Side-chain changes in a minibinder against a DUF2750 protein

The target is a DUF2750 domain-containing protein from Echinimonadaceae.

Target sequence: MSEYSEQQITEWGQQNEEQRFDLFLGLAVKHKQVWALSDDQGCLIVDSDGEQLLPVWPLEVFAKAASVEEWQGLEPLAISLEDWEQKWLPGMENDVIDVAVFPDLEGSSEVIAAEELAVHLKLQKKKAPIA

Starting binder sequence: QELILALKLDEITDPEELEAILLELIKIAKRVNPYIQRYAEWLYEQFRGSDDPEDFREFKRKVRKFAKRLERKIEREEEGEEREERKRRRRRRR

Predicted structure:
């Protein structure tokens, strides 16, 4: 059973970059996971103006919806929040790979350094009592 | 100008100068969006809580990276560039 209606998924996907960033933080902490796209050769990394970006989504359905056009054929990859914070973000900081948070279908997203996103997730967890 | 933020960071050799830059970055970040502002404020609070010379170098590094990212975001808005159709390119990750 899906926790979220199709209407809610649609409305969330249509929010602006700032709103989607806020949704990402809340949903990633609530569900304790982050979603990327991957295939047999590894995880999707986008090169934008000489910067390497890892796109991520708060829910599988959003990552799957993004697997179109030149990203067609990639599959959602679940990353536990623990692995995200303990392995992925530190490794991405060292490799200078930034995060594209919850891109829309046109590729618009908030872009943030791995170490900055780690701080936001830490702060978001302090608000988690509201479920 | 955008380059001015980066040049100011290259000049800092003194903790009081770094503090002044952080306060300025908070003001600038406030005009961009609240999440960028929140991170800038967090950096400032961490900086205020430390006198360790090793922390100064690490804070300078973090501030430089943050300022550079803030400059790029402002540049994109001023140039009117909406380059979200940039080529999405796949790359392996371990």
């Amino acid at each position: 059973m899906s926790e979220y209606s199709e209407q809610q998924i649609t409305e969330w996907g249509q929010q602006n970059e700032e709103q989607r960033f806020d949704l990402f933080l809340g949903l990633a902490v609530k569900h304790k996971q982050v979603w990327a796209l991957s295939d047999d050769q590894g995880c999707l990394i986008v090169d934008s103006d000489g910067e390497q970006l890892l796109p991520v989504w708060p829910l599988e359905v959003f990552a799957k919806a993004a697997s179109v056009e030149e990203w067609q054929g990639l599959e959602p990859l679940a990353i536990s929040l623990e692995d995200w914070e303990q392995k992925w973000l530190p490794g991405m900081e060292n490799d200078v790979i930034d995060v594209a948070v919850f891109p829309d279908l046109e590729g618009s997203s908030e872009v943030i350094a791995a170490e900055e996103l780690a701080v936001h997730l830490k702060l978001q967890k302090k608000k988690a009592p509201i479920a | 100008q955008e380059l001015i933020l980066a040049l100011k960071l290259d000049e800092i050799t003194d903790p009081e100068e770094l503090e002044a830059i952080l306060l300025e970055l908070i003001k600038i970040a406030k005009r961009v969006n609240p999440y960028i502002q929140r991170y800038a404020e967090w950096l400032y609070e961490q900086f205020r809580g430390s006198d360790d010379p090793e922390d100064f170098r690490e804070f300078k590094r973090k501030v430089r990276k943050f300022a550079k990212r803030l400059e790029r975001k402002i540049e994109r808005e001023e140039e009117g560039e909406e380059r979200e159709e940039r080529k999405r390119r796949r790359r392996r990750r371990r």

All structures and binding effects described here come from computation rather than measurement.

Trial 1. K73F/R86E is predicted to bind more weakly than the parent (the best design so far, here the starting sequence). In the binder's fourth helix, K73 forms a salt bridge with target E110 that phenylalanine cannot make, while loop residue R86 has no steady partner. The variant cannot be placed reliably on the target. Losing positive charge against an acidic surface may be the cause, but neither change is tested alone.

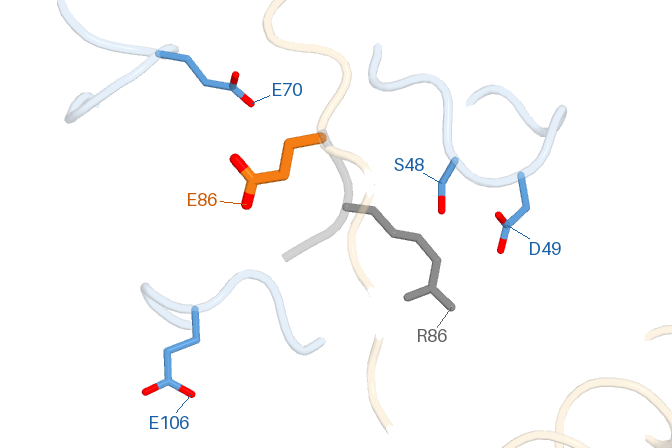
R86E is shown near target S48, D49, E70 and E106, with the variant overlaid on the parent's pose, the old side chain gray, the new one orange and target residues blue. The close-ups each come from a single predicted structure, whose polar contacts are dashed; the discussion ignores those that don't recur across predictions.

Trial 2. With R76Y/R89K, predicted affinity is lower. Binder R76, in the fourth helix, only grazes target D49, and R89, in the C-terminal strand, brushes target L44, I45, D47 and E70. These faint contacts do not explain the loss, and the variant yields no dependable model of the complex.

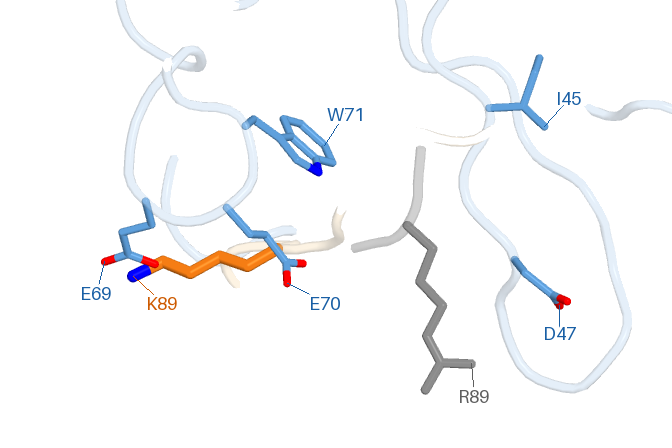
R89K is overlaid on the parent's pose beside target I45, D47, E70 and W71.

Trial 3. R69V lowers predicted affinity. From the binder's fourth helix, R69 pairs with target D98 and rests against I112 and A113. Valine has neither the charge nor the reach of arginine, which probably accounts for the loss, although its bound position is uncertain.

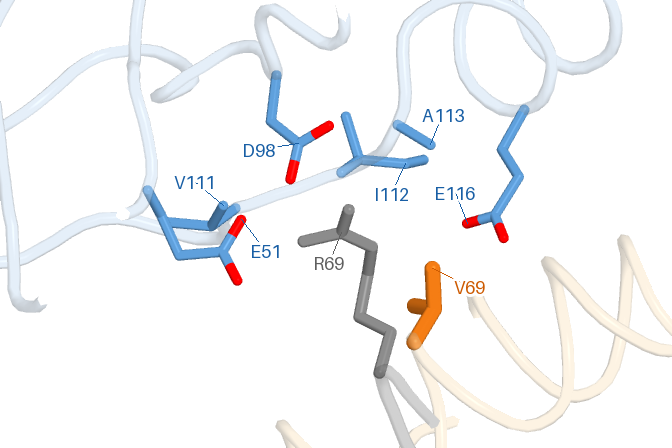
R69V is shown with target D98, V111, I112, A113 and E116.

Trial 4. The R69Y variant is predicted to bind much more weakly. No reliable arrangement emerges to show what replaces the arginine's contacts with target D98, I112 and A113. Since both a small and a large neutral residue fall short, the site seems to need a flexible, positive side chain rather than bulk alone.

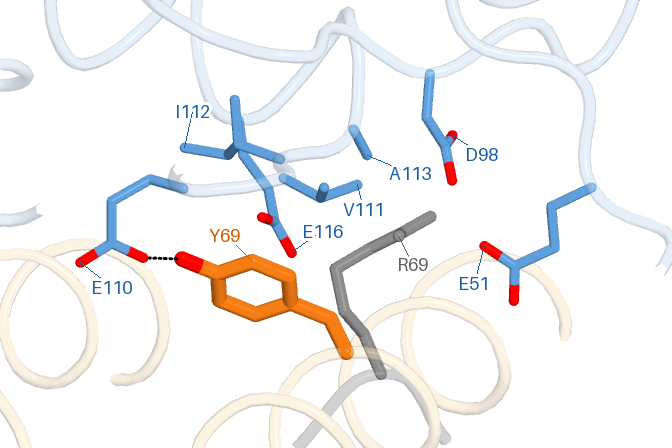
R69Y is shown with target D98, E110, I112, A113 and E116.

Trial 5. Predicted affinity is lower for Y39F. Binder Y39, in the third helix, lies against target E116 and V119. Phenylalanine keeps the ring, suggesting that the hydroxyl matters, but the parent shows no hydrogen bond from it and the variant's placement is unresolved.

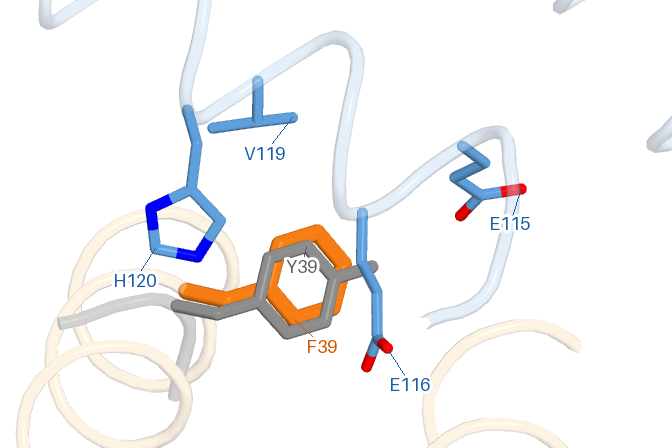
Y39F appears beside target E115, E116, V119 and H120.

Trial 6. R88V leaves predicted affinity about the same and is not kept. In the binder's strand, R88 leans on target E70 and W71, whereas valine only skims target V46 and D47. The arginine's packing therefore appears dispensable.

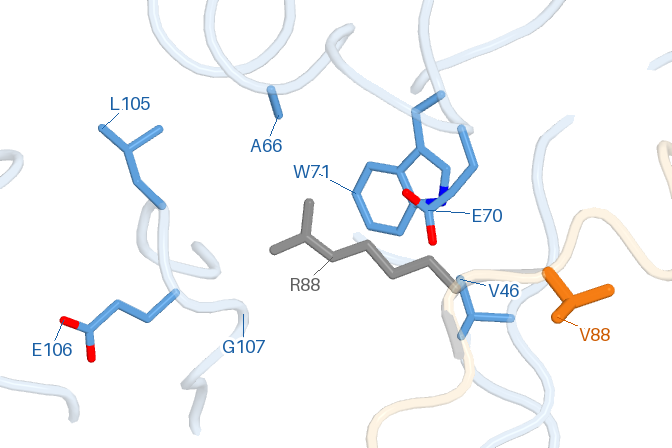
R88V is shown with target V46, E70 and W71.

Trial 7. R38A is predicted to bind far more weakly. Binder R38 extends from the third helix to pack against H120 and L123 of the target. Alanine is probably too short to cover this patch, though the variant's complex is too uncertain to confirm it.

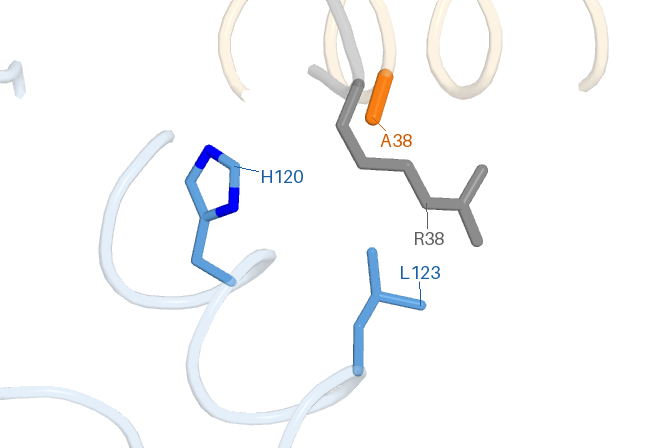
R38A is overlaid on the parent's pose next to target H120 and L123.

Trial 8. W42Y is predicted to bind more tightly and becomes the parent. At this third-helix position, both rings sit against target V119, and elsewhere binder R38 loses its packing with target H120. A smaller ring with a polar tip may fit the site better, but the contacts offer no clear explanation.

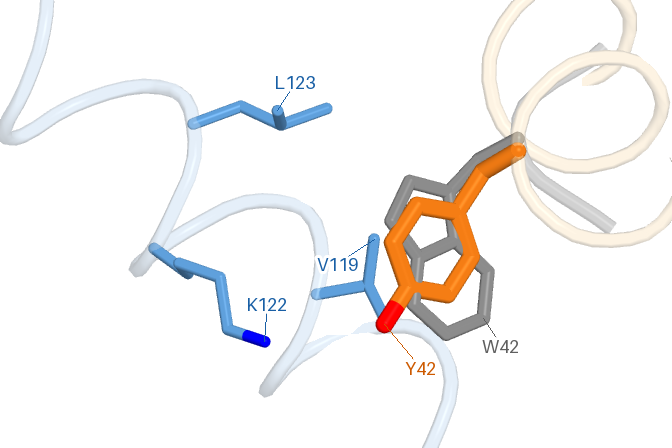
W42Y is shown with target V119, K122 and L123.

Trial 9. For K87V, predicted affinity is lower. The lysine, in a binder loop, lightly contacts target E70 and W71, while valine finds no steady partner and the binder shifts. Binder R90 loses its salt bridge to target D39, binder R91 loses its contacts with target I45 and Q52, and binder E84 approaches the like-charged target D49. The cost seems to arise indirectly, through disturbance of the neighboring residues.

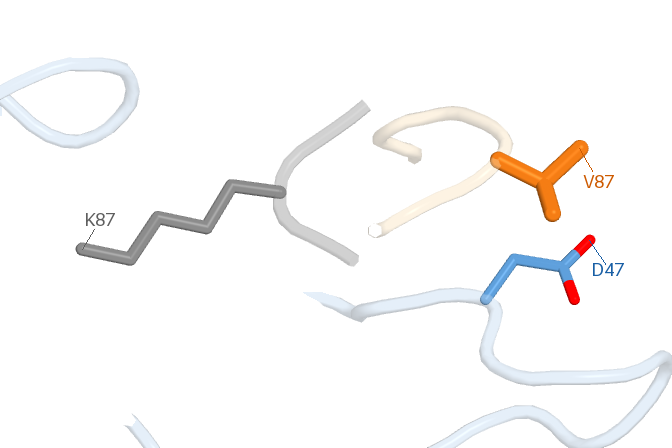
K87V is shown near target D47, with the parent overlaid on the variant's pose.

Trial 10. The K62S variant is predicted to bind more weakly. Binder K62, in the fourth helix, has only marginal contact with target E115, and serine has no lasting contact. The adjacent binder R61 loses its salt bridge to E115, and binder P34 and Y35 lose packing with target E18 and L25, respectively. These losses apparently outweigh new contacts from the binder's strand to target D39 and I45.

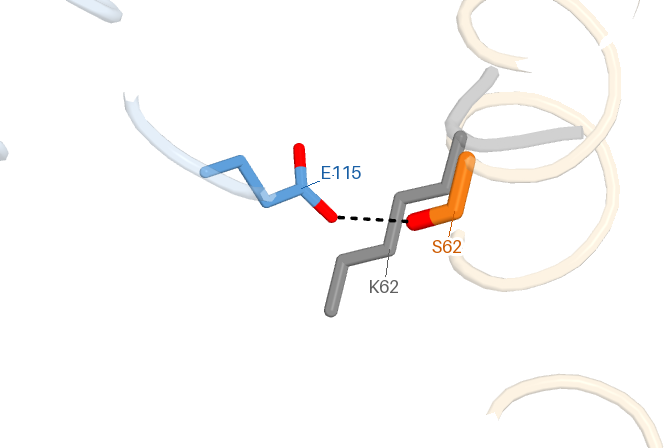
K62S appears beside target E115.

Trial 11. Predicted affinity is essentially unchanged by R72K, so the parent stays. In the binder's fourth helix, R72 forms a salt bridge with target E51, and lysine pairs with both D49 and E51. Binder R76 meanwhile loses its own bridge to D49, among other contacts gained and lost. Either positive residue seems to serve this acidic patch.

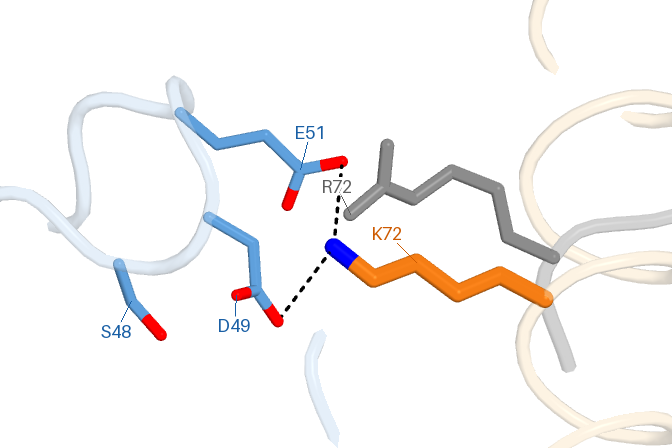
R72K is shown with target S48, D49 and E51.

Trial 12. P34R/Y35P gives higher predicted affinity, and both changes are carried forward. At the start of the binder's third helix, P34 only packs against target E18, whereas R34 adds a salt bridge and a backbone hydrogen bond to it. Binder P35 keeps the tyrosine's packing with target E18 and F21 but gives up D22, L25 and H120. Among other rearrangements, binder R38 now pairs with target D22 and binder N33 settles against E18. Better charge pairing with this acidic target helix may explain the gain, and proline is generally tolerated in a helix's first turn, but neither change can be credited alone.

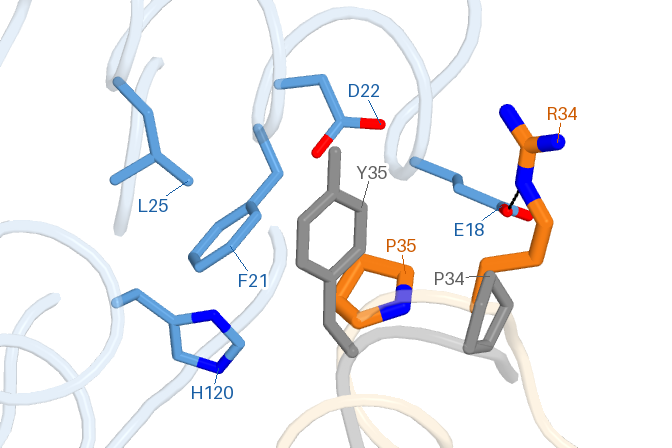
P34R/Y35P is shown with target E18, F21, D22, L25 and H120.

Trial 13. R69V, made in the current parent, is predicted to bind much more weakly. Here binder R69 donates a hydrogen bond to the backbone of target V111 and lies across I112 and A113, while valine makes only glancing contact with V111 and E116. Binder K73 picks up a bond to the V111 backbone, evidently without compensating. As in trials 3 and 4, arginine's length and charged tip appear hard to replace.

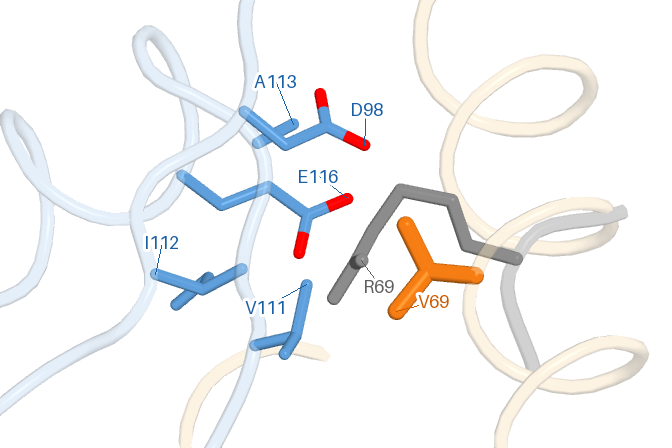
R69V appears among target D98, V111, I112, A113 and E116.

Trial 14. R38I is predicted to bind about as tightly as the parent and is not adopted. Isoleucine keeps the packing with target H120 and loses the salt bridge to D22, but it also removes a positive charge close to target K127. Set beside R38A, this suggests that bulk matters more than charge here, although the two trials have different parents.

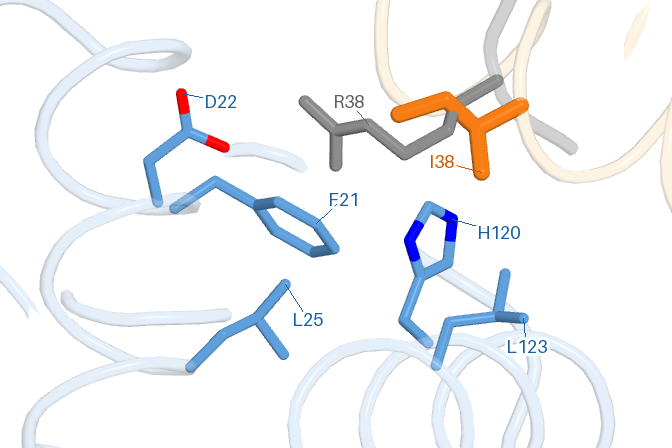
R38I is shown with target F21, D22, L25, H120 and L123.

Trial 15. With I36H, predicted affinity is higher, and the variant becomes the parent. In the binder's third helix, I36 scarcely reaches E110, which lies in a target loop. Histidine both packs against that glutamate and forms a hydrogen bond with it. The gain plausibly comes from offering the carboxylate a donor in place of a hydrocarbon.

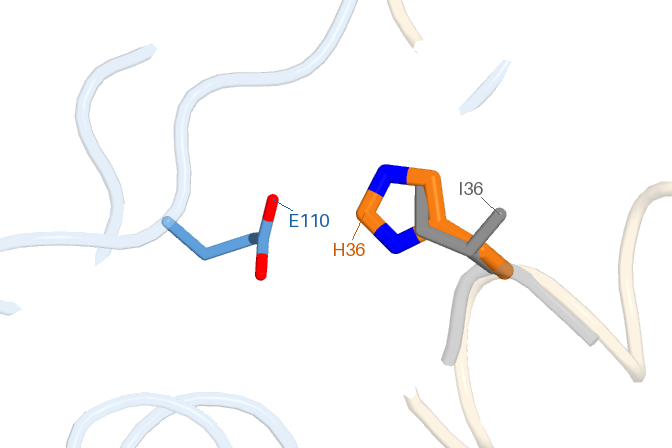
I36H appears beside target E110.

Trial 16. P35L gives far lower predicted affinity. Leucine retains the proline's packing with target E18 and F21 and extends to E110 and H120. However, binder H36 loses both its hydrogen bond and its packing with E110, and binder N33 no longer rests on E18. Despite new contacts from binder R34 and R38, the larger side chain may crowd out the histidine or, lacking proline's rigidity, reshape the start of the helix.

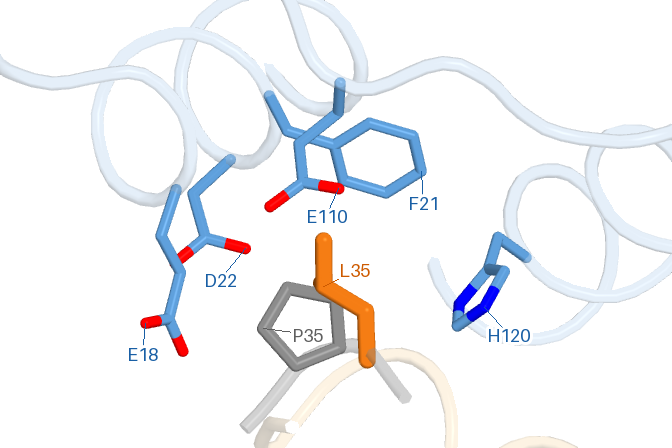
P35L is shown with target E18, F21, D22, E110 and H120.

The best design overall is that of trial 15, which carries P34R/Y35P/I36H/W42Y and is predicted to bind much more tightly than the starting binder.

Final binder sequence: QELILALKLDEITDPEELEAILLELIKIAKRVNRPHQRYAEYLYEQFRGSDDPEDFREFKRKVRKFAKRLERKIEREEEGEEREERKRRRRRRR

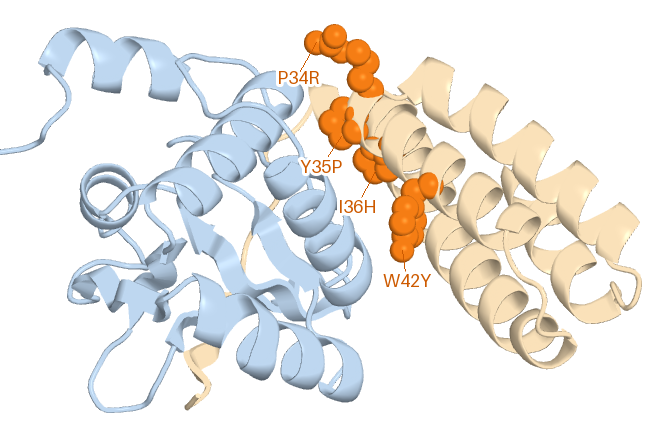
The whole final complex is shown with the target pale blue, the binder pale orange and the side chains that differ from the start as orange spheres.

The predictions favor a binder that meets this acidic target with positive charges and hydrogen-bond donors, arranged around a few packing contacts. At the start of the third helix, they favor R34 together with P35 against target E18 and F21, and H36 as a partner for target E110. Binder position 38 appears to need a substantial side chain, either arginine or isoleucine, and tyrosines are preferred at 39 and 42, against target V119.

In the fourth helix, the clearest preference is for R69, which in the final model lies against target I112 and pairs with E116. Binder R61, K65 and K73 add salt bridges to target glutamates, and either arginine or lysine suits position 72, opposite target E51. The binder's strand, R89 to R92, makes backbone hydrogen bonds with target C43 and I45 and a salt bridge with D39, while binder position 88 tolerates valine.

The predictions argue against valine or tyrosine at binder position 69, alanine at 38, leucine at 35 and phenylalanine at 39. They also disfavor the pairs K73F/R86E and R76Y/R89K, as well as K62S and K87V, which remove lysines that make little direct contact yet seem to support the contacts around them.